A nanobody against a BrnT family toxin

The target was a bacterial toxin of the BrnT family, and the binder was a nanobody of 119 residues, numbered sequentially along its chain. All structures and binding effects described here were computed, and none was measured.

Target sequence: MQVEFDPAKDVRNIARHGVSWHSAAQFDWSSALEREDDRYDYGHRRFVALGLIAERVHVLVFTPGSHDGAVRVISLRRAEPHEARFYLGQI

Starting nanobody: QVQLVESGGGLVQAGGSLRLSCAASGITDSIYSMGWYRQAPGKERELVAGISRSGFSTYYADSVKGRFTISRDNAKNTVYLQMNSLKPEDTAVYYCAASRLGWKHPAYWGQGTQVTVSS

The predicted pose of the binder on its target:
């Protein structure tokens, strides 16, 4: 899975969440839970995924990338405890 | 309760094609991903392909990449496996599986459909 993002937004995400969007390349899609977020008209399809990076549960917000097999990162952060508990309760 | 019913198996010559279907019914709201496993005689069941609910994320075992394509039609609660360029080593019972998470966490299984590839 190729990862695409705005480098300037990645810098802000690191400052806010302590997570680089480069880490999205290590996201484990095979064990993830994803849902489309259609609560608003974003002008594009938006998804939220809950899954593992380096054994820790993360929340990845993304849209389809510029081509098949790519994702464009909107946000990436570590999961809050209640989100991690929800994810682990699905296993 | 979720029931999975496979169809489309059969006998085919090497180099041929088959399309498997798996229809899900019952309380399907808990299904997030679906996938196909296969089991040859005397071997353990192995994951062949997986697909997320949105269809965005897919997985293929190395032995089938480029030959098999998984897809799904959420309106019909159905997942498909298009199998091209079949080889005798693809001979197995193919099982549809459904999961509350990604495709490596199956919770529900179909009864299986036999695929036999003759040389």
């Amino acid at each position: 899975m190729q990862v695409e993002f705005d480098p300037a937004k990645d810098v802000r995400n690191i400052a806010r969440h302590g997570v680089s969007w480069h880490s999205a390349a290590q996201f484990d899609w095979s064990s993830a839970l994803e849902r489309e977020d259609d609560r608003y008209d974003y002008g594009h399809r938006r998804f939220v995924a809950l899954g593992l990076i380096a054994e820790r549960v993360h929340v990845l917000v993304f849209t389809p990338g510029s081509h098949d097999g790519a994702v464009r990162v909107i946000s990436l952060r570590r999961a809050e405890p209640h989100e991690a508990r929800f994810y682990l309760g699905q296993i | 309760q979720v029931q999975l019913v496979e169809s489309g198996g059969g006998l085919v010559q090497a180099g041929g094609s088959l399309r498997l279907s798996c229809a899900a019914s019952g309380i399907t709201d808990s299904i997030y991903s679906m996938g196909w496993y296969r089991q040859a005689p005397g071997k353990e069941r192995e994951l062949v392909a997986g697909i997320s609910r949105s269809g965005f994320s897919t997985y293929y075992a190395d032995s089938v990449k480029g030959r098999f394509t998984i897809s799904r039609d959420n309106a019909k609660n159905t997942v498909y496996l298009q199998m091209n360029s079949l080889k005798p080593e693809d001979t197995a019972v193919y099982y549809c599986a459904a999961s509350r998470l990604g495709w490596k966490h199956p919770a529900y299984w179909g009864q299986g459909t036999q695929v036999t590839v003759s040389s």

The starting design engaged the target with all three CDR loops. Binder Y32 in CDR1, and S52, S54 and S57 in CDR2, hydrogen-bonded to E34 on a target strand. Binder F56 rested against target F62, P64 and V71. In CDR3, L101 lay against target Y87, Q90 and I91, while G102, W103, K104 and H105 followed the target loop from W29 to A32, held largely by backbone hydrogen bonds.

1. F56D decreased predicted affinity relative to the starting design. The phenylalanine had covered a nonpolar patch formed by target F62, P64 and V71, and with aspartate no reliable binding arrangement emerged. Burying a carboxylate among such side chains was probably too costly.

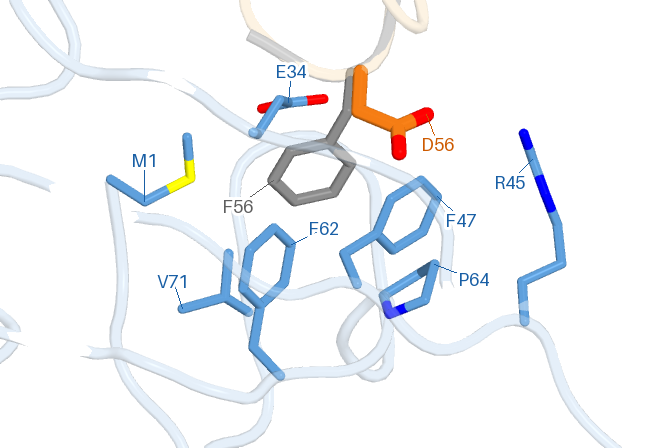
F56D overlaid on the earlier pose near target F47, F62, P64 and V71, with the old side chain gray, the new one orange and target residues blue. Only one of the repeated predictions is pictured each time, with dashes for its possible hydrogen bonds; the description keeps to bonds found in a majority of the models.

2. With Y32K, predicted affinity fell below that of the starting design. The tyrosine had lain along target A32, L33 and E34 and hydrogen-bonded to the side chain and backbone of E34. Lysine might have paired with that glutamate, but the mutant could not be placed with confidence.

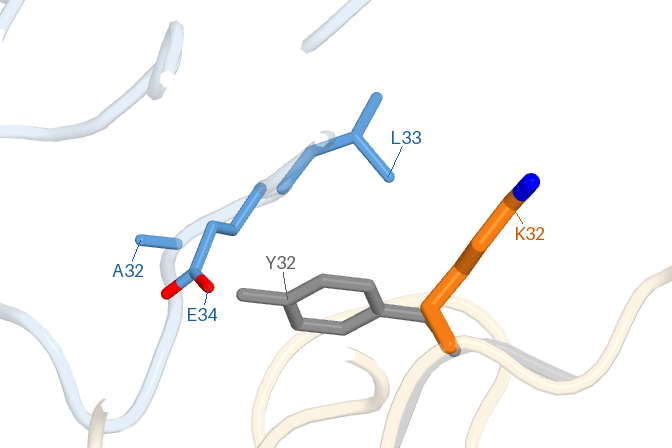
Y32K beside target A32, L33 and E34.

3. F56L+S57I increased predicted affinity and became the best design so far. Leucine touched target F47, F62 and P64, while isoleucine traded the serine's bond to target E34 for contact with M1 and W29. The backbones of binder R53 and S54 now bonded to E34, and binder Y32 lost its hold. Broader nonpolar coverage may have helped, though neither replacement could be credited alone.

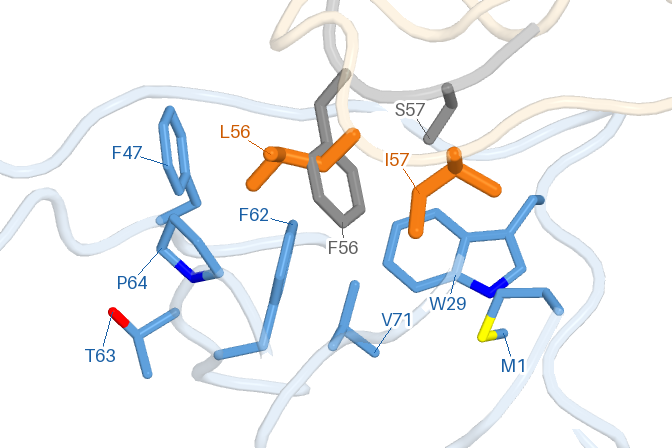
F56L+S57I among target M1, W29, F47, F62 and P64.

4. Y32S+R53Y raised predicted affinity again, and both replacements were kept. Where Y32 no longer made steady contact, serine bonded to the backbone of target E34. Y53 retained the arginine's backbone bond and spread across target E34, R35, E36 and F47, a strand surface plausibly suited to a flat ring. Binder S30 gained a backbone bond to target R35, while binder S52 lost its bond to E34.

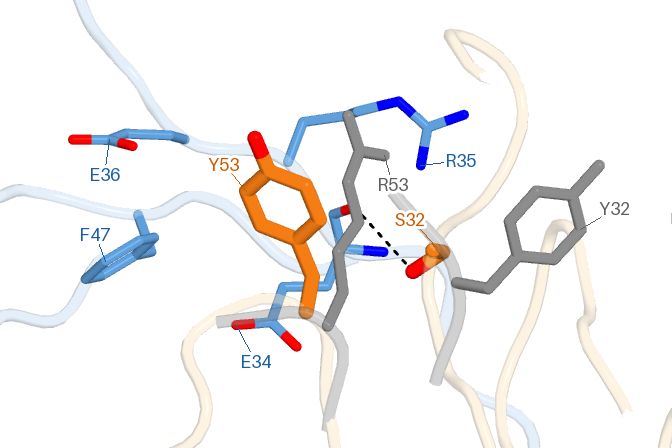
Y32S+R53Y against target E34, R35, E36 and F47.

5. Predicted affinity decreased with D29E+I57Y. Binder residue 29 only grazed target R35 with either acid. Tyrosine 57 reached target M1, F62 and V71 in addition to the W29 that isoleucine had touched, so the contacts did not explain the decline.

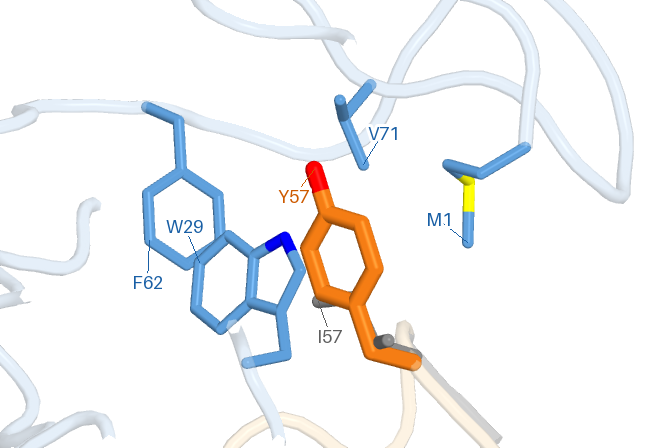
I57Y near target M1, W29, F62 and V71.

6. L56N+H105K caused a large decrease in predicted affinity. Of the leucine's target partners, F47, F62, P64 and V71, asparagine kept only P64, adding a bond to the backbone of A70. Lysine lost the histidine's bond to target S31 and its contact with I91. A polar group again seemed ill suited to position 56, although either replacement could have contributed.

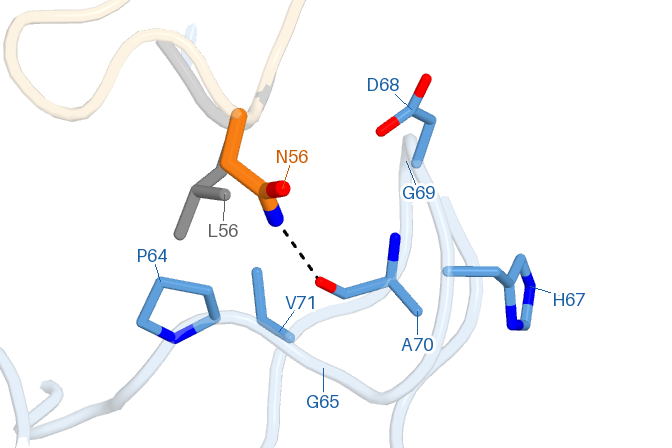
L56N near target P64, A70 and V71.

7. The S32A mutant had lower predicted affinity than the best design so far. Without the hydroxyl, the bond to the backbone of target E34 disappeared, as did the nearby bond from binder S30 to target R35. The serine apparently helped to hold CDR1 against the strand.

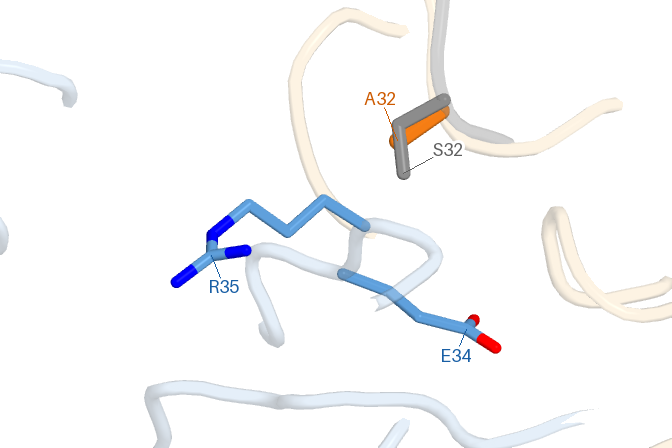
S32A beside target E34 and R35.

8. For S52W, predicted affinity dropped sharply. The serine had only brushed target E34, yet tryptophan left the complex without a dependable model. The likely reason was a lack of room for an indole so close to the strand.

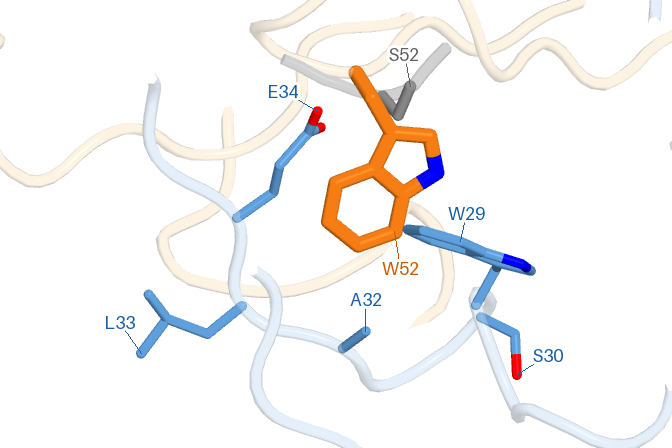
S52W near target W29, A32, L33 and E34.

9. L56F, a return to the original residue, decreased predicted affinity. The ring touched target F47 and P64 but missed F62 and V71, both of which leucine had reached. Binder S52 regained its bond to target E34, evidently without compensating. In this background, the branched side chain seemed to fit the patch better.

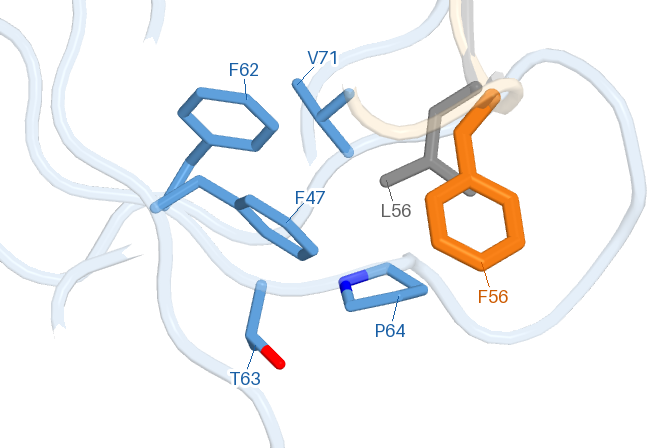
L56F among target F47, F62, P64 and V71.

10. S54L+L101Y brought a steep decrease in predicted affinity. Leucine 54 stayed against target F47 but lost the serine's side-chain and backbone bonds to E34. Tyrosine 101 touched target Q90 and bonded to its backbone, but gave up L33 and I91. Binder Y53 and L56 also lost contacts, suggesting that the added bulk disturbed the fit.

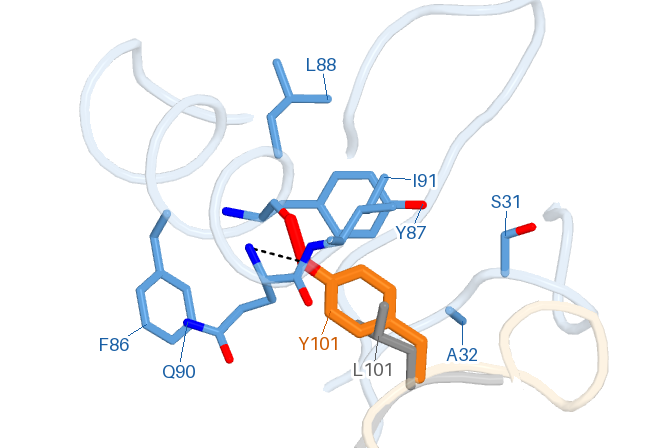
L101Y near target Y87, Q90 and I91.

11. Predicted affinity declined with I57S+L101F. Serine still touched target W29, and phenylalanine kept the leucine's target neighbors L33, Q90 and I91. Binder H105 lost target I91, while binder S54 gained F62. These modest shifts offered no clear explanation.

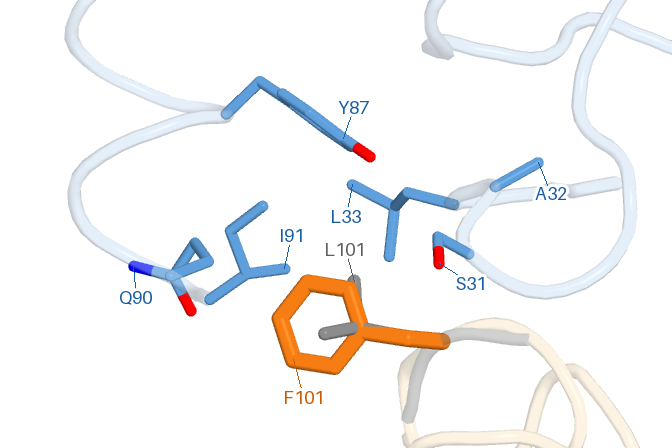
L101F beside target L33, Q90 and I91.

12. S30G+S54V lowered predicted affinity. Glycine lost the backbone bond that binder S30 had made to target R35. Valine kept a backbone bond to target E34 and touched F47 and F62, but had no hydroxyl for the glutamate. Binder S32 and Y53 loosened as well, so the extra nonpolar contact apparently did not repay a weaker grip on the strand.

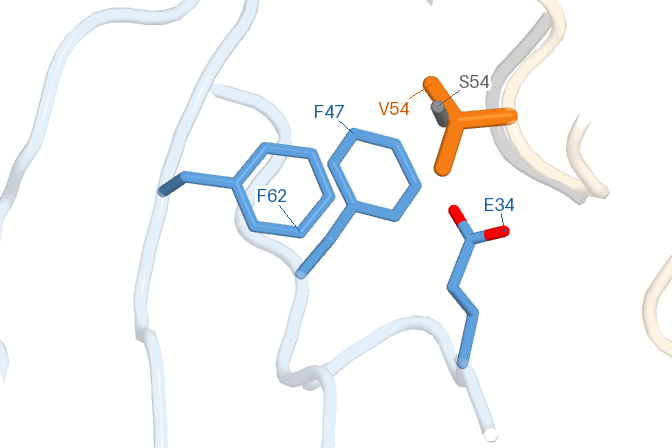
S54V near target E34, F47 and F62.

13. With L101E+G102S, predicted affinity decreased greatly. The leucine had sat against target L33, Q90 and I91, and the glycine had bonded to the backbone of target A32. The mutant found no trustworthy position on the toxin. A charge in partly nonpolar surroundings, a side chain at 102, or both may have been responsible.

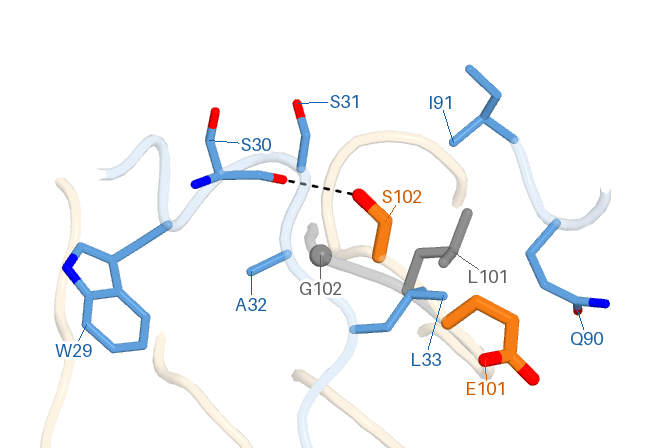
L101E+G102S near target A32, L33, Q90 and I91.

14. L101T increased predicted affinity and was carried forward in the best design so far. Threonine touched the same target residues as leucine: L33, Q90 and I91. Binder S52 recovered its bond to target E34, while binder Y53 lost its backbone bond there. A smaller side chain may have let the loop settle, but the contacts did not establish why.

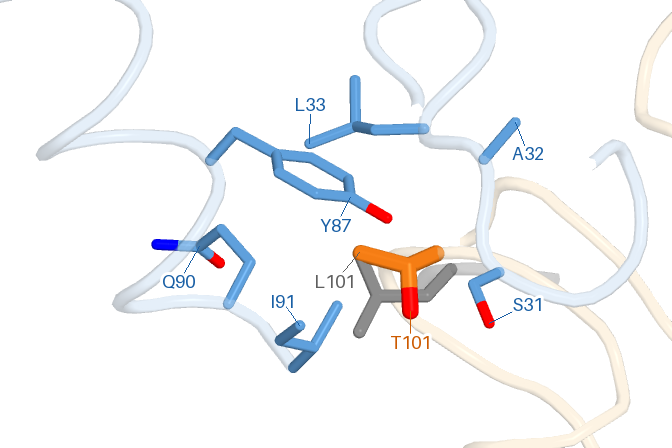
L101T beside target L33, Q90 and I91.

15. A large decrease in predicted affinity followed G102P. The glycine had paired with the backbone of target A32, and the mutant yielded no convincing complex. Proline lacks an amide hydrogen and restricts the backbone, either of which could have broken that pairing.

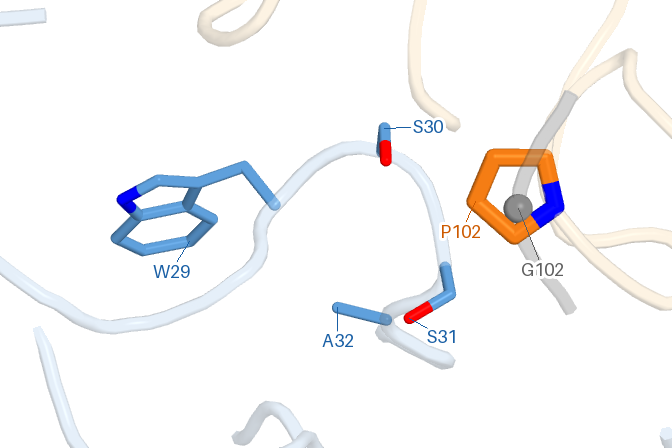
G102P beside the target loop from W29 to A32.

16. G102L+K104H reduced predicted affinity substantially. Leucine preserved the bond to target A32 and reached W29, but histidine lost the lysine's backbone bond to target S30. Binder S32 and T101 gained contacts, while binder Y53 lost target E34, R35 and E36, suggesting that the nanobody had shifted.

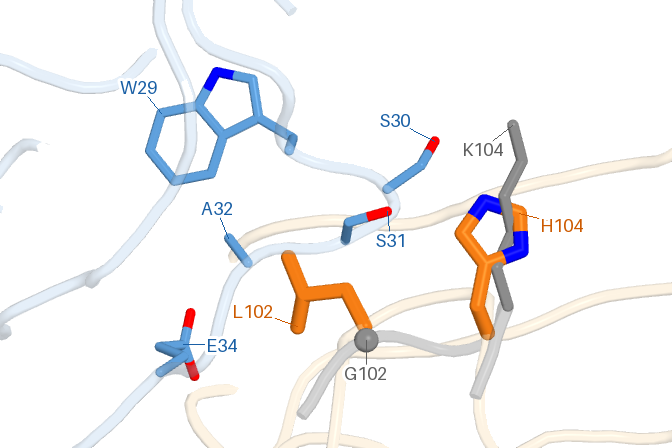
G102L+K104H along target W29, S30, S31 and A32.

17. Predicted affinity fell steeply with Y53R+G102A. Arginine only skimmed target E34 and R35, where tyrosine had covered these along with E36 and F47. Alanine kept the bond to target A32 and touched S30, but binder W103 lost its contact with target W29 and its backbone bond to S30. Both loops seemed to suffer.

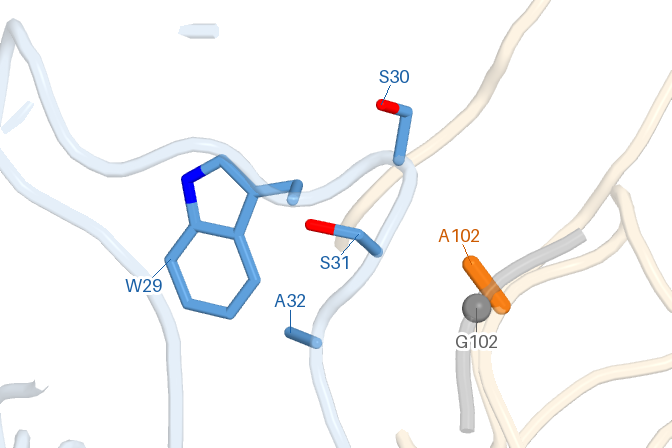
G102A near target W29, S30, S31 and A32.

18. I57V+G102A produced a large decrease in predicted affinity. Valine retained target M1 and W29 but fell short of F62. Alanine lay against target S30, S31 and A32, keeping its bond to A32, and binder W103 again lost its backbone bond to target S30. The recurrence suggested that even a methyl group at 102 disturbed the pairing, although alanine was never tested alone.

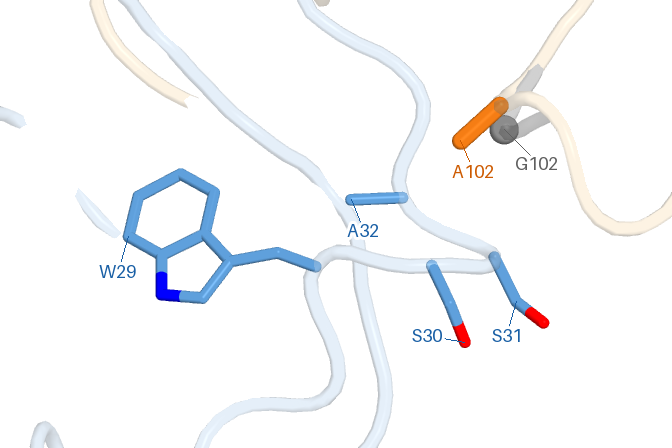
G102A alongside the target loop from W29 to A32.

19. For S52E+R100Q, predicted affinity was far lower, and no arrangement could be modelled with confidence. The serine had bonded to target E34, whereas the arginine had only lightly met target L33, R35 and Q90. A longer, acidic side chain at 52 probably crowded and repelled E34, though a role for R100Q could not be excluded.

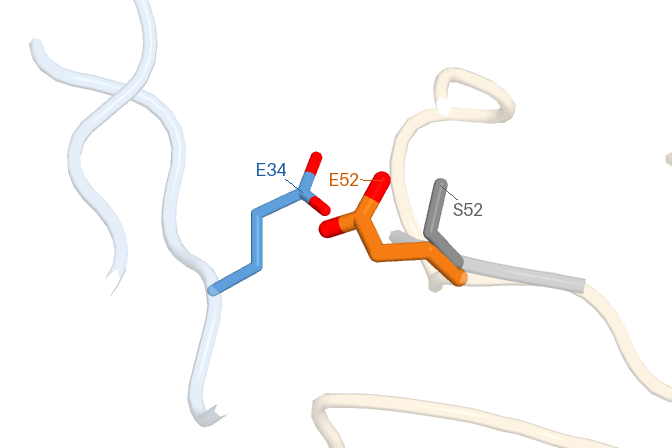
S52E overlaid on the earlier pose beside target E34.

The best design overall was mutant 14, which carried Y32S+R53Y+F56L+S57I+L101T. Its predicted affinity was far higher than that of the starting design, and its interface was modelled with moderate confidence.

Final nanobody: QVQLVESGGGLVQAGGSLRLSCAASGITDSISSMGWYRQAPGKERELVAGISYSGLITYYADSVKGRFTISRDNAKNTVYLQMNSLKPEDTAVYYCAASRTGWKHPAYWGQGTQVTVSS

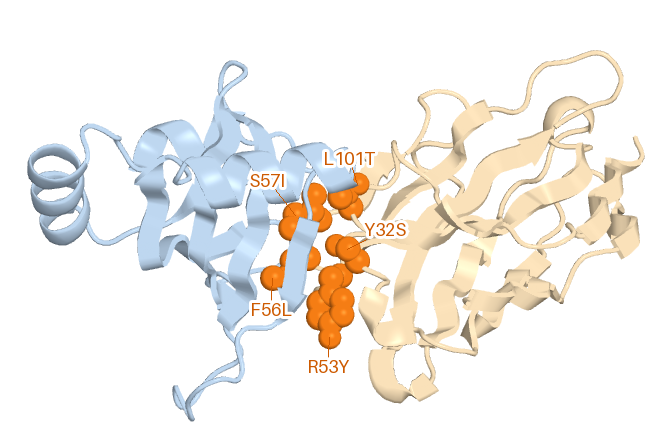
The final complex, with the target pale blue, the binder pale orange and side chains that differ from the start shown as orange spheres.

On this target, the predictions favored small hydrogen-bonding residues around target E34, supplied by serines at binder positions 32, 52 and 54, with tyrosine at 53 lying across the strand. They favored branched nonpolar residues beside these: leucine at 56 for target F47, F62, P64 and V71, and isoleucine at 57 for target M1, W29 and F62. In CDR3, they favored threonine at 101 against target L33, Q90 and I91, and glycine at 102, with the backbone from 102 to 104 paired to target A32 and S30. Binder W103 and H105 completed that contact at target W29 and S31.

The predictions disfavored polar or charged residues at 56, bulk or acid at 52, loss of the hydroxyl at 32 or 54, aromatic or acidic residues at 101, and every replacement tried at 102. Several of these preferences rested on paired replacements and were correspondingly less certain.